User: My target is a YopX family protein from Vagococcus: MREIKFRGKCILTGDWIYGSLISFDEQCKFIFQGHESASSSTFADLVRNKMVMVEPGSVGQYTGLKDKNGVEIFEGDILCGWIGSHWHSGEDKFEEVVKYDEKTASYNFPAIEVRHGDLRVIGNIFESGEILNDSENPELLETKKSS
My starting binder is this nanobody, numbered sequentially along the chain: QVQLVESGGGLVQAGDSLRLSCAASGRTSSIVTMAWFRQAPGKEREFVAAIVTKTGYTYYADSVRGRFTISKDNAKNTVNLRMNSLKSEDTAIYYCAADTSDPYIIFFGPEDYDYWGQGTQVTVSS

Computed backbone of the complex, before any changes:
Amino acid sequence: MREIKFRGKCILTGDWIYGSLISFDEQCKFIFQGHESASSSTFADLVRNKMVMVEPGSVGQYTGLKDKNGVEIFEGDILCGWIGSHWHSGEDKFEEVVKYDEKTASYNFPAIEVRHGDLRVIGNIFESGEILNDSENPELLETKKSS
Amino acid sequence: QVQLVESGGGLVQAGDSLRLSCAASGRTSSIVTMAWFRQAPGKEREFVAAIVTKTGYTYYADSVRGRFTISKDNAKNTVNLRMNSLKSEDTAIYYCAADTSDPYIIFFGPEDYDYWGQGTQVTVSS
């Protein structure tokens, strides 16, 4: 049974919020996190406590698939690994941003390789990486010099 | 608990640029969102722009999007509104406002902001 849910990045905290998407327009979007609250006194209180304004461009739908590590795959995630064979070379490498293609009514990755554990989530396009003086990101220092 | 003081208003010609500043003092660490509102004569205060202090997320009313830029200087506890391509319709008293509650949304109504500055007049002549 496919679970229907969305994620979005809270504009006030930067945390990822998961739940039901409520879209008023292209620039005003909310995620409603929950629906079971025995302590709520009114519907307005429930909405106020469970409805979170999110960055519109961060909104992504759950694909219904998890990678081998159990990580749920959302639109905007970066999938990395190998496709097309169990023999891996540079020509068979896969690294793509998860997108829904309306023309084919499908996502831009093969579900079989996900189920085999050949593809995994390595990040998403919405995360601002921590910028630190670790050797992991030497390009940041050179970029600052050139600009 | 929080005091807000606007500056930078004045008389300019259509097409000019102007920069407003809002200096915050007092318990400024409690501020979640800083916003600019404006009020033209005979009209209600209307939302212009907001900035979230923690994330730096900015939001603009449709009438100013692309022309106005809100920014913050955490070291000086100031929020600036850079107004480019000014139009006569931008003529108003501009108010700085602060939301110190911990909501998950940016409020667009003035009734949800607890602290206000005195306002600064911006007049755009054609």
Where does it sit?

Expert: On a site formed by the target's I11 to T13 loop, strand residues F30, V52 and M53, and nearby Q27 and E55. The binder's CDR2 lies against the loop, while CDR3 reaches the strands. All structures and effects here are computed, not measured, with each effect coming from a comparison of predicted interfaces.

User: Tighter or looser binding after K54->R in the binder?

Expert: Neither, really, by the prediction. K54 in CDR2 only grazes target L12 and T13, and arginine keeps its positive charge. The variant has no reliable pose, so its contacts are unknown. The parent sequence, meaning the best design so far, stays as it is.

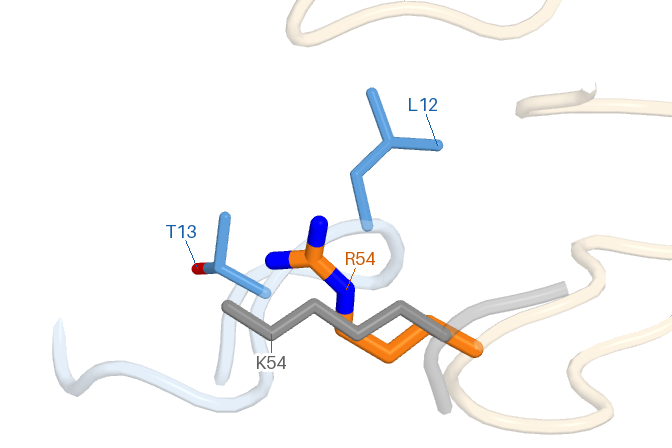
K54->R beside target L12 and T13, with the old side chain gray, the new one orange and target residues blue. In every panel, a dashed line is a polar contact in that particular model; the description keeps to bonds found in a majority of the models.

User: Does K54->I with Y104->W strengthen the binder's hold?

Expert: No, predicted binding gets weaker, and both are dropped. Y104 in CDR3 rests on target V52 and shares a backbone hydrogen bond with target M53. Tryptophan may be too bulky there, but the variant's placement is uncertain and either mutation could be responsible.

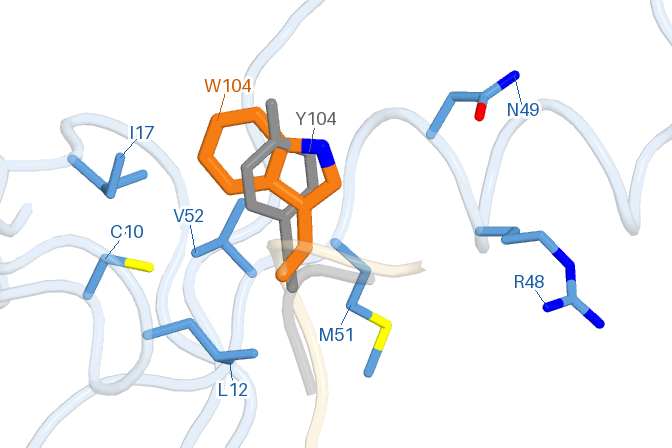
Y104->W with target C10, L12, M51 and V52.

User: Is my colleague right that V52->I binds more poorly than the parent sequence?

Expert: Yes, the prediction agrees, so valine stays. The binder's V52, in CDR2, sits against target L12. Isoleucine adds just a methylene group, which suggests little spare room, though there is no dependable pose to confirm it.

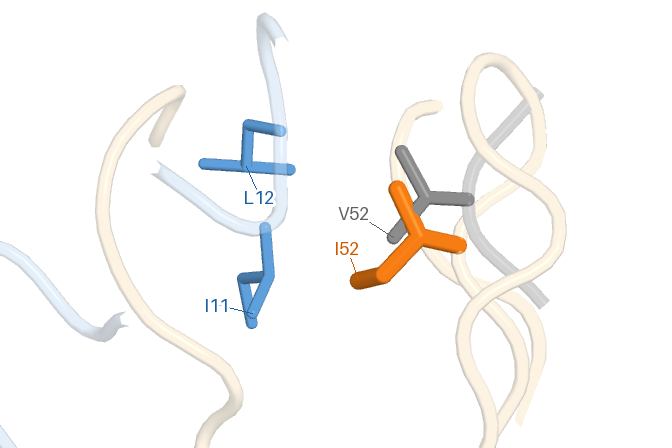
V52->I near target I11 and L12.

User: Is binding better after P103->Y, or not?

Expert: Far better in the prediction, and this becomes the parent sequence. P103 in CDR3 touches target L12, whereas tyrosine lies against V47 and R48 on a target helix and hydrogen-bonds to R48. Binder D102 also gains a salt bridge to R48, and binder I106 picks up target M53. The long ring with its polar tip probably lets CDR3 use a surface that proline cannot reach.

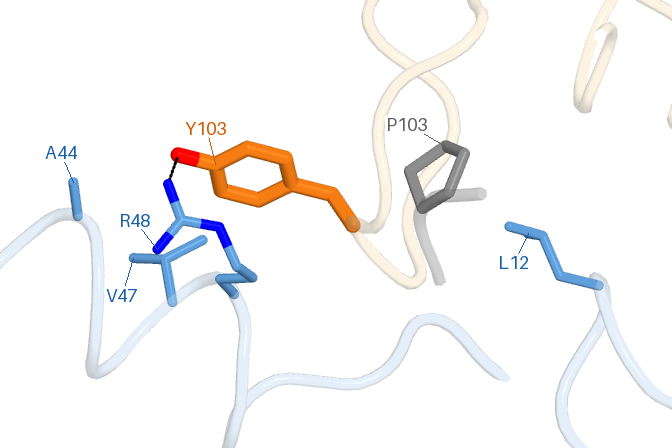
P103->Y with target L12, V47 and R48.

User: Tighter or looser after Y104->V plus I105->V?

Expert: Much looser, as modelled, so neither is kept. In the parent sequence, Y104 contacts target T13, V52 and M53, and I105 covers target F30 and M53. The variant cannot be placed reliably. Shrinking both side chains plausibly sacrifices packing, but their effects cannot be separated.

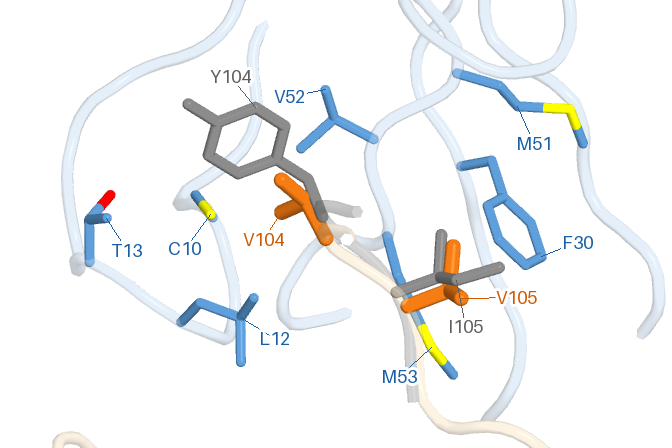
Y104->V and I105->V with target T13, F30, V52 and M53.

User: Does Y104->L alone strengthen the hold?

Expert: No, predicted binding stays roughly where it is, and tyrosine remains. Leucine keeps the contact with target V52 and the backbone bond to M53, trading T13 for C10. Binder D102 loses target R48, and binder Y103 loses target V47, with little net effect. An aromatic ring therefore seems optional at 104.

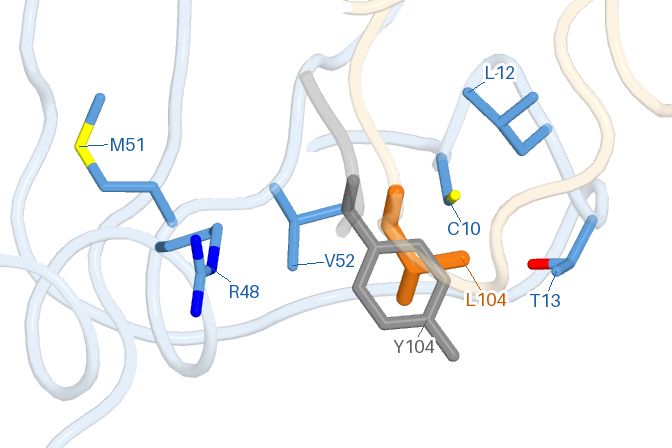
Y104->L among target C10, T13 and V52.

User: My colleague expects V52->M to bind more poorly than the parent sequence. Is that so?

Expert: Yes, far more poorly in the prediction, so it is discarded. Compact valine fits against target L12, while methionine is longer and more flexible. No trustworthy pose emerges, but the result again suggests a cramped spot.

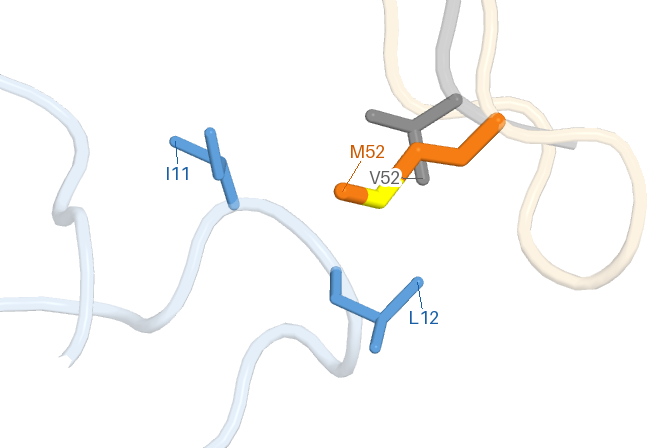
V52->M beside target I11 and L12.

User: Is binding better after Y57->R, or not?

Expert: Not better. It is predicted to be far worse, and Y57 stays. This CDR2 ring lies against target I11 and E55. Arginine might seem a natural partner for glutamate, but it may replace the ring's packing on I11 poorly. Its own contacts are unresolved.

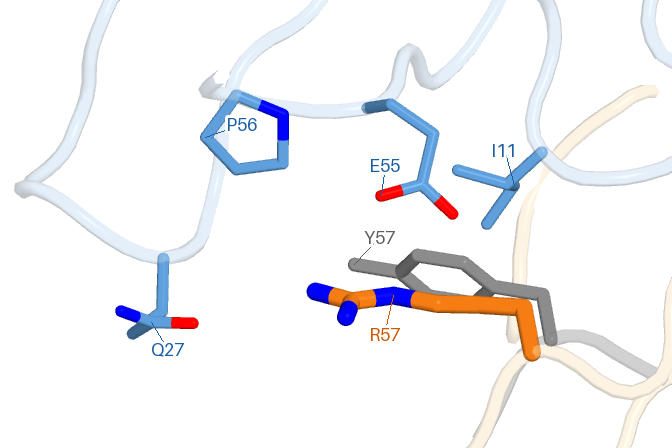
Y57->R with target I11, Q27, E55 and P56.

User: Tighter or looser after V52->Y?

Expert: Much looser, by the prediction, so valine again remains. The variant's pose is uncertain, but a large ring probably cannot fit where valine meets target L12, in line with isoleucine and methionine.

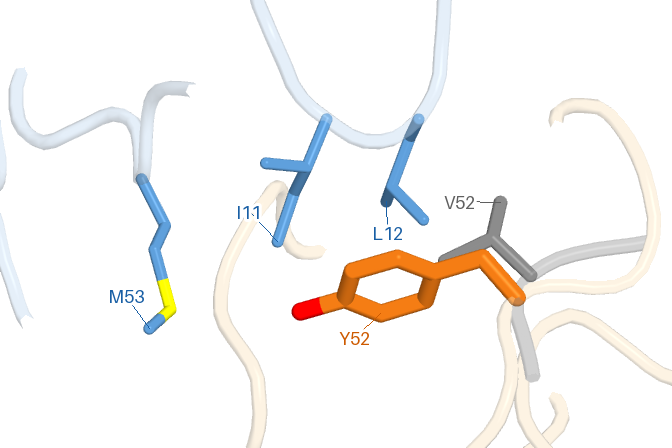
V52->Y near target I11, L12 and M53.

User: Does K54->R with Y57->A strengthen the hold?

Expert: No, computed binding gets far weaker, and the pair is dropped. Alanine removes the ring that meets target I11 and E55, while position 54 only skims the target loop in the parent sequence. K54->R alone is about neutral in the starting binder, so the missing ring is the likelier cause, although no reliable pose shows this.

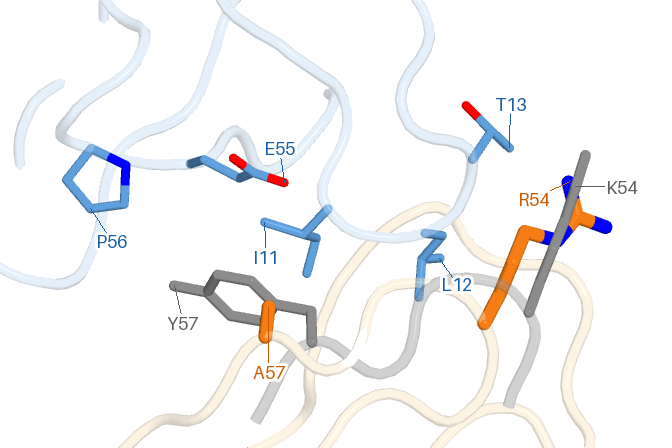
Y57->A and K54->R with target I11, L12, T13 and E55.

User: Is it true, as my colleague thinks, that I106->Y binds more poorly than the parent sequence?

Expert: Yes, that is the prediction, so isoleucine stays. I106 in CDR3 nestles against target I11 and M53, whereas tyrosine merely brushes F30. Binder Y57 gains a hydrogen bond to the backbone of target Q27, but binder V32 and D102 lose target L12 and R48, respectively. The branched aliphatic side chain appears to fit this hydrophobic patch better.

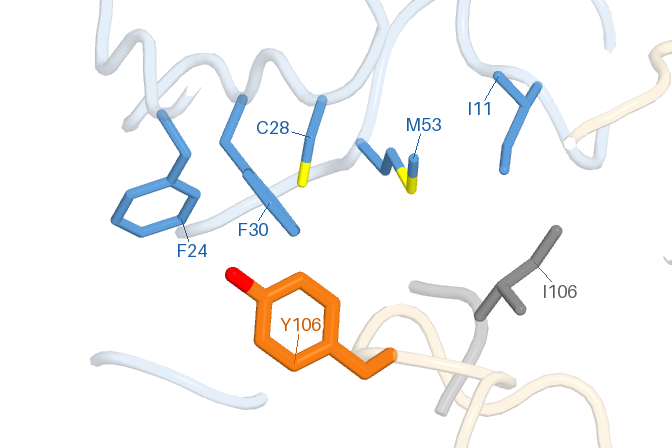
I106->Y with target I11, F30 and M53.

User: Is binding better after V52->T with P110->A, or not?

Expert: Better, yes, as predicted, and both enter the parent sequence. Threonine is about valine's size but carries a hydroxyl. It keeps target L12, adds packing against I11 and hydrogen-bonds to the I11 backbone. Position 110 in CDR3 has no consistent target contact before or after. The contacts point to T52, but neither mutation is tested alone.

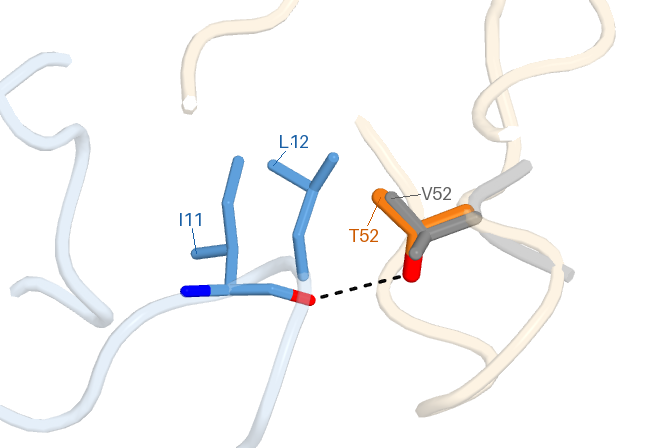
V52->T beside target I11 and L12.

User: Tighter or looser after I105->F?

Expert: Tighter, in the prediction, and it is carried forward. Phenylalanine retains isoleucine's contacts with target F30 and M53 and also reaches V47, although binder Y104 loses target T13. The larger ring likely fills the hydrophobic space between the strands and the helix more fully.

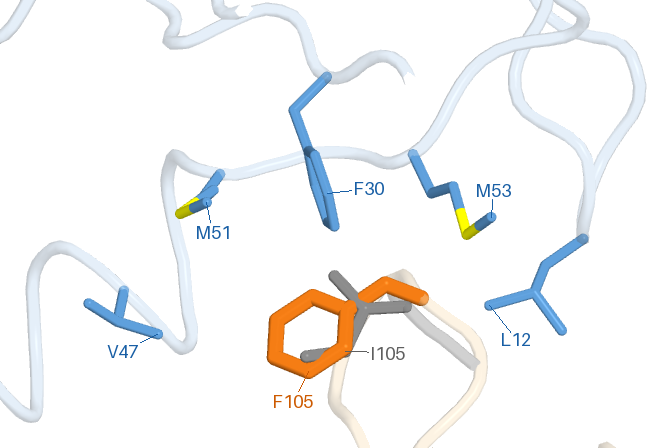
I105->F among target F30, V47 and M53.

User: Does V32->Y with T55->W strengthen the hold?

Expert: No, modelled binding gets weaker, so neither is kept. Position 32 in CDR1 only grazes target L12 either way. T55 in CDR2 covers target I11 to T13 and hydrogen-bonds to the I11 backbone. Tryptophan spreads over target K9, I11, T13 and G14, with a backbone bond to L12 instead. Binder Y104 and F105 also gain target L12 and M51, respectively. These added contacts do not explain the decline. Losing threonine's bond may matter, but so may Y32.

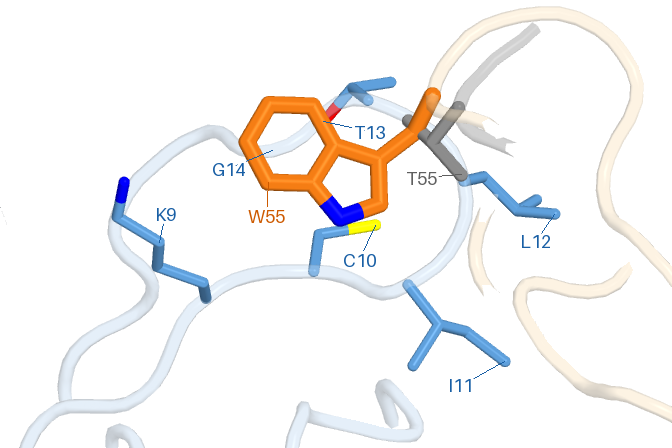
T55->W along target K9 to G14.

User: My colleague thinks Y103->L binds more poorly than the parent sequence. What is your view?

Expert: The prediction agrees, by a large margin, so tyrosine stays. Leucine still touches target R48 but loses the hydrogen bond and the contact with V47. Binder D102 loses its salt bridge, and binder F105 loses target M53. New contacts from binder Y57 to target P56, and from binder Y104 to target C10 and L12, do not compensate. Tyrosine's reach and hydroxyl probably both help.

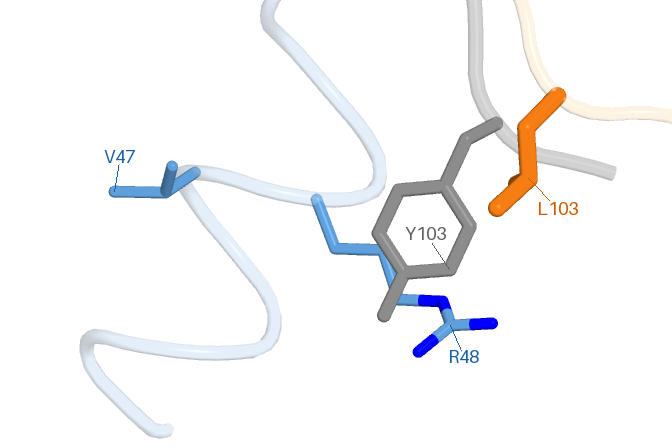
Y103->L beside target V47 and R48.

User: Which design comes out best overall?

Expert: The one carrying V52->T, P103->Y, I105->F and P110->A, which has a confidently modelled interface and is predicted to bind far better than the start: QVQLVESGGGLVQAGDSLRLSCAASGRTSSIVTMAWFRQAPGKEREFVAAITTKTGYTYYADSVRGRFTISKDNAKNTVNLRMNSLKSEDTAIYYCAADTSDYYFIFFGAEDYDYWGQGTQVTVSS

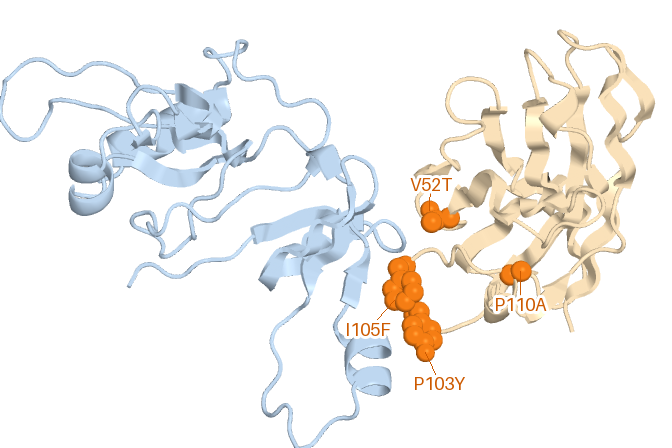
The final complex, with the target pale blue, the binder pale orange and side chains that differ from the start as orange spheres.

User: What does this target want from a binder?

Expert: At the target's I11 to T13 loop, the predictions favor small hydrogen-bonding side chains, as in binder T52 and T55, with the Y57 ring against target I11 and E55. In CDR3, they favor tyrosine at 103 for target V47 and R48, phenylalanine at 105 for target F30, V47 and M53, and isoleucine at 106 for target I11. Binder position 104 bonds to target M53 through its backbone and accepts tyrosine or leucine.

The predictions argue against enlarging binder residue 52, removing the ring at 57 or 103, shrinking 104 and 105 together, or placing tyrosine at 106. Added bulk seems most useful where it reaches the target helix, while a close fit and backbone hydrogen bonds appear to suit the loop.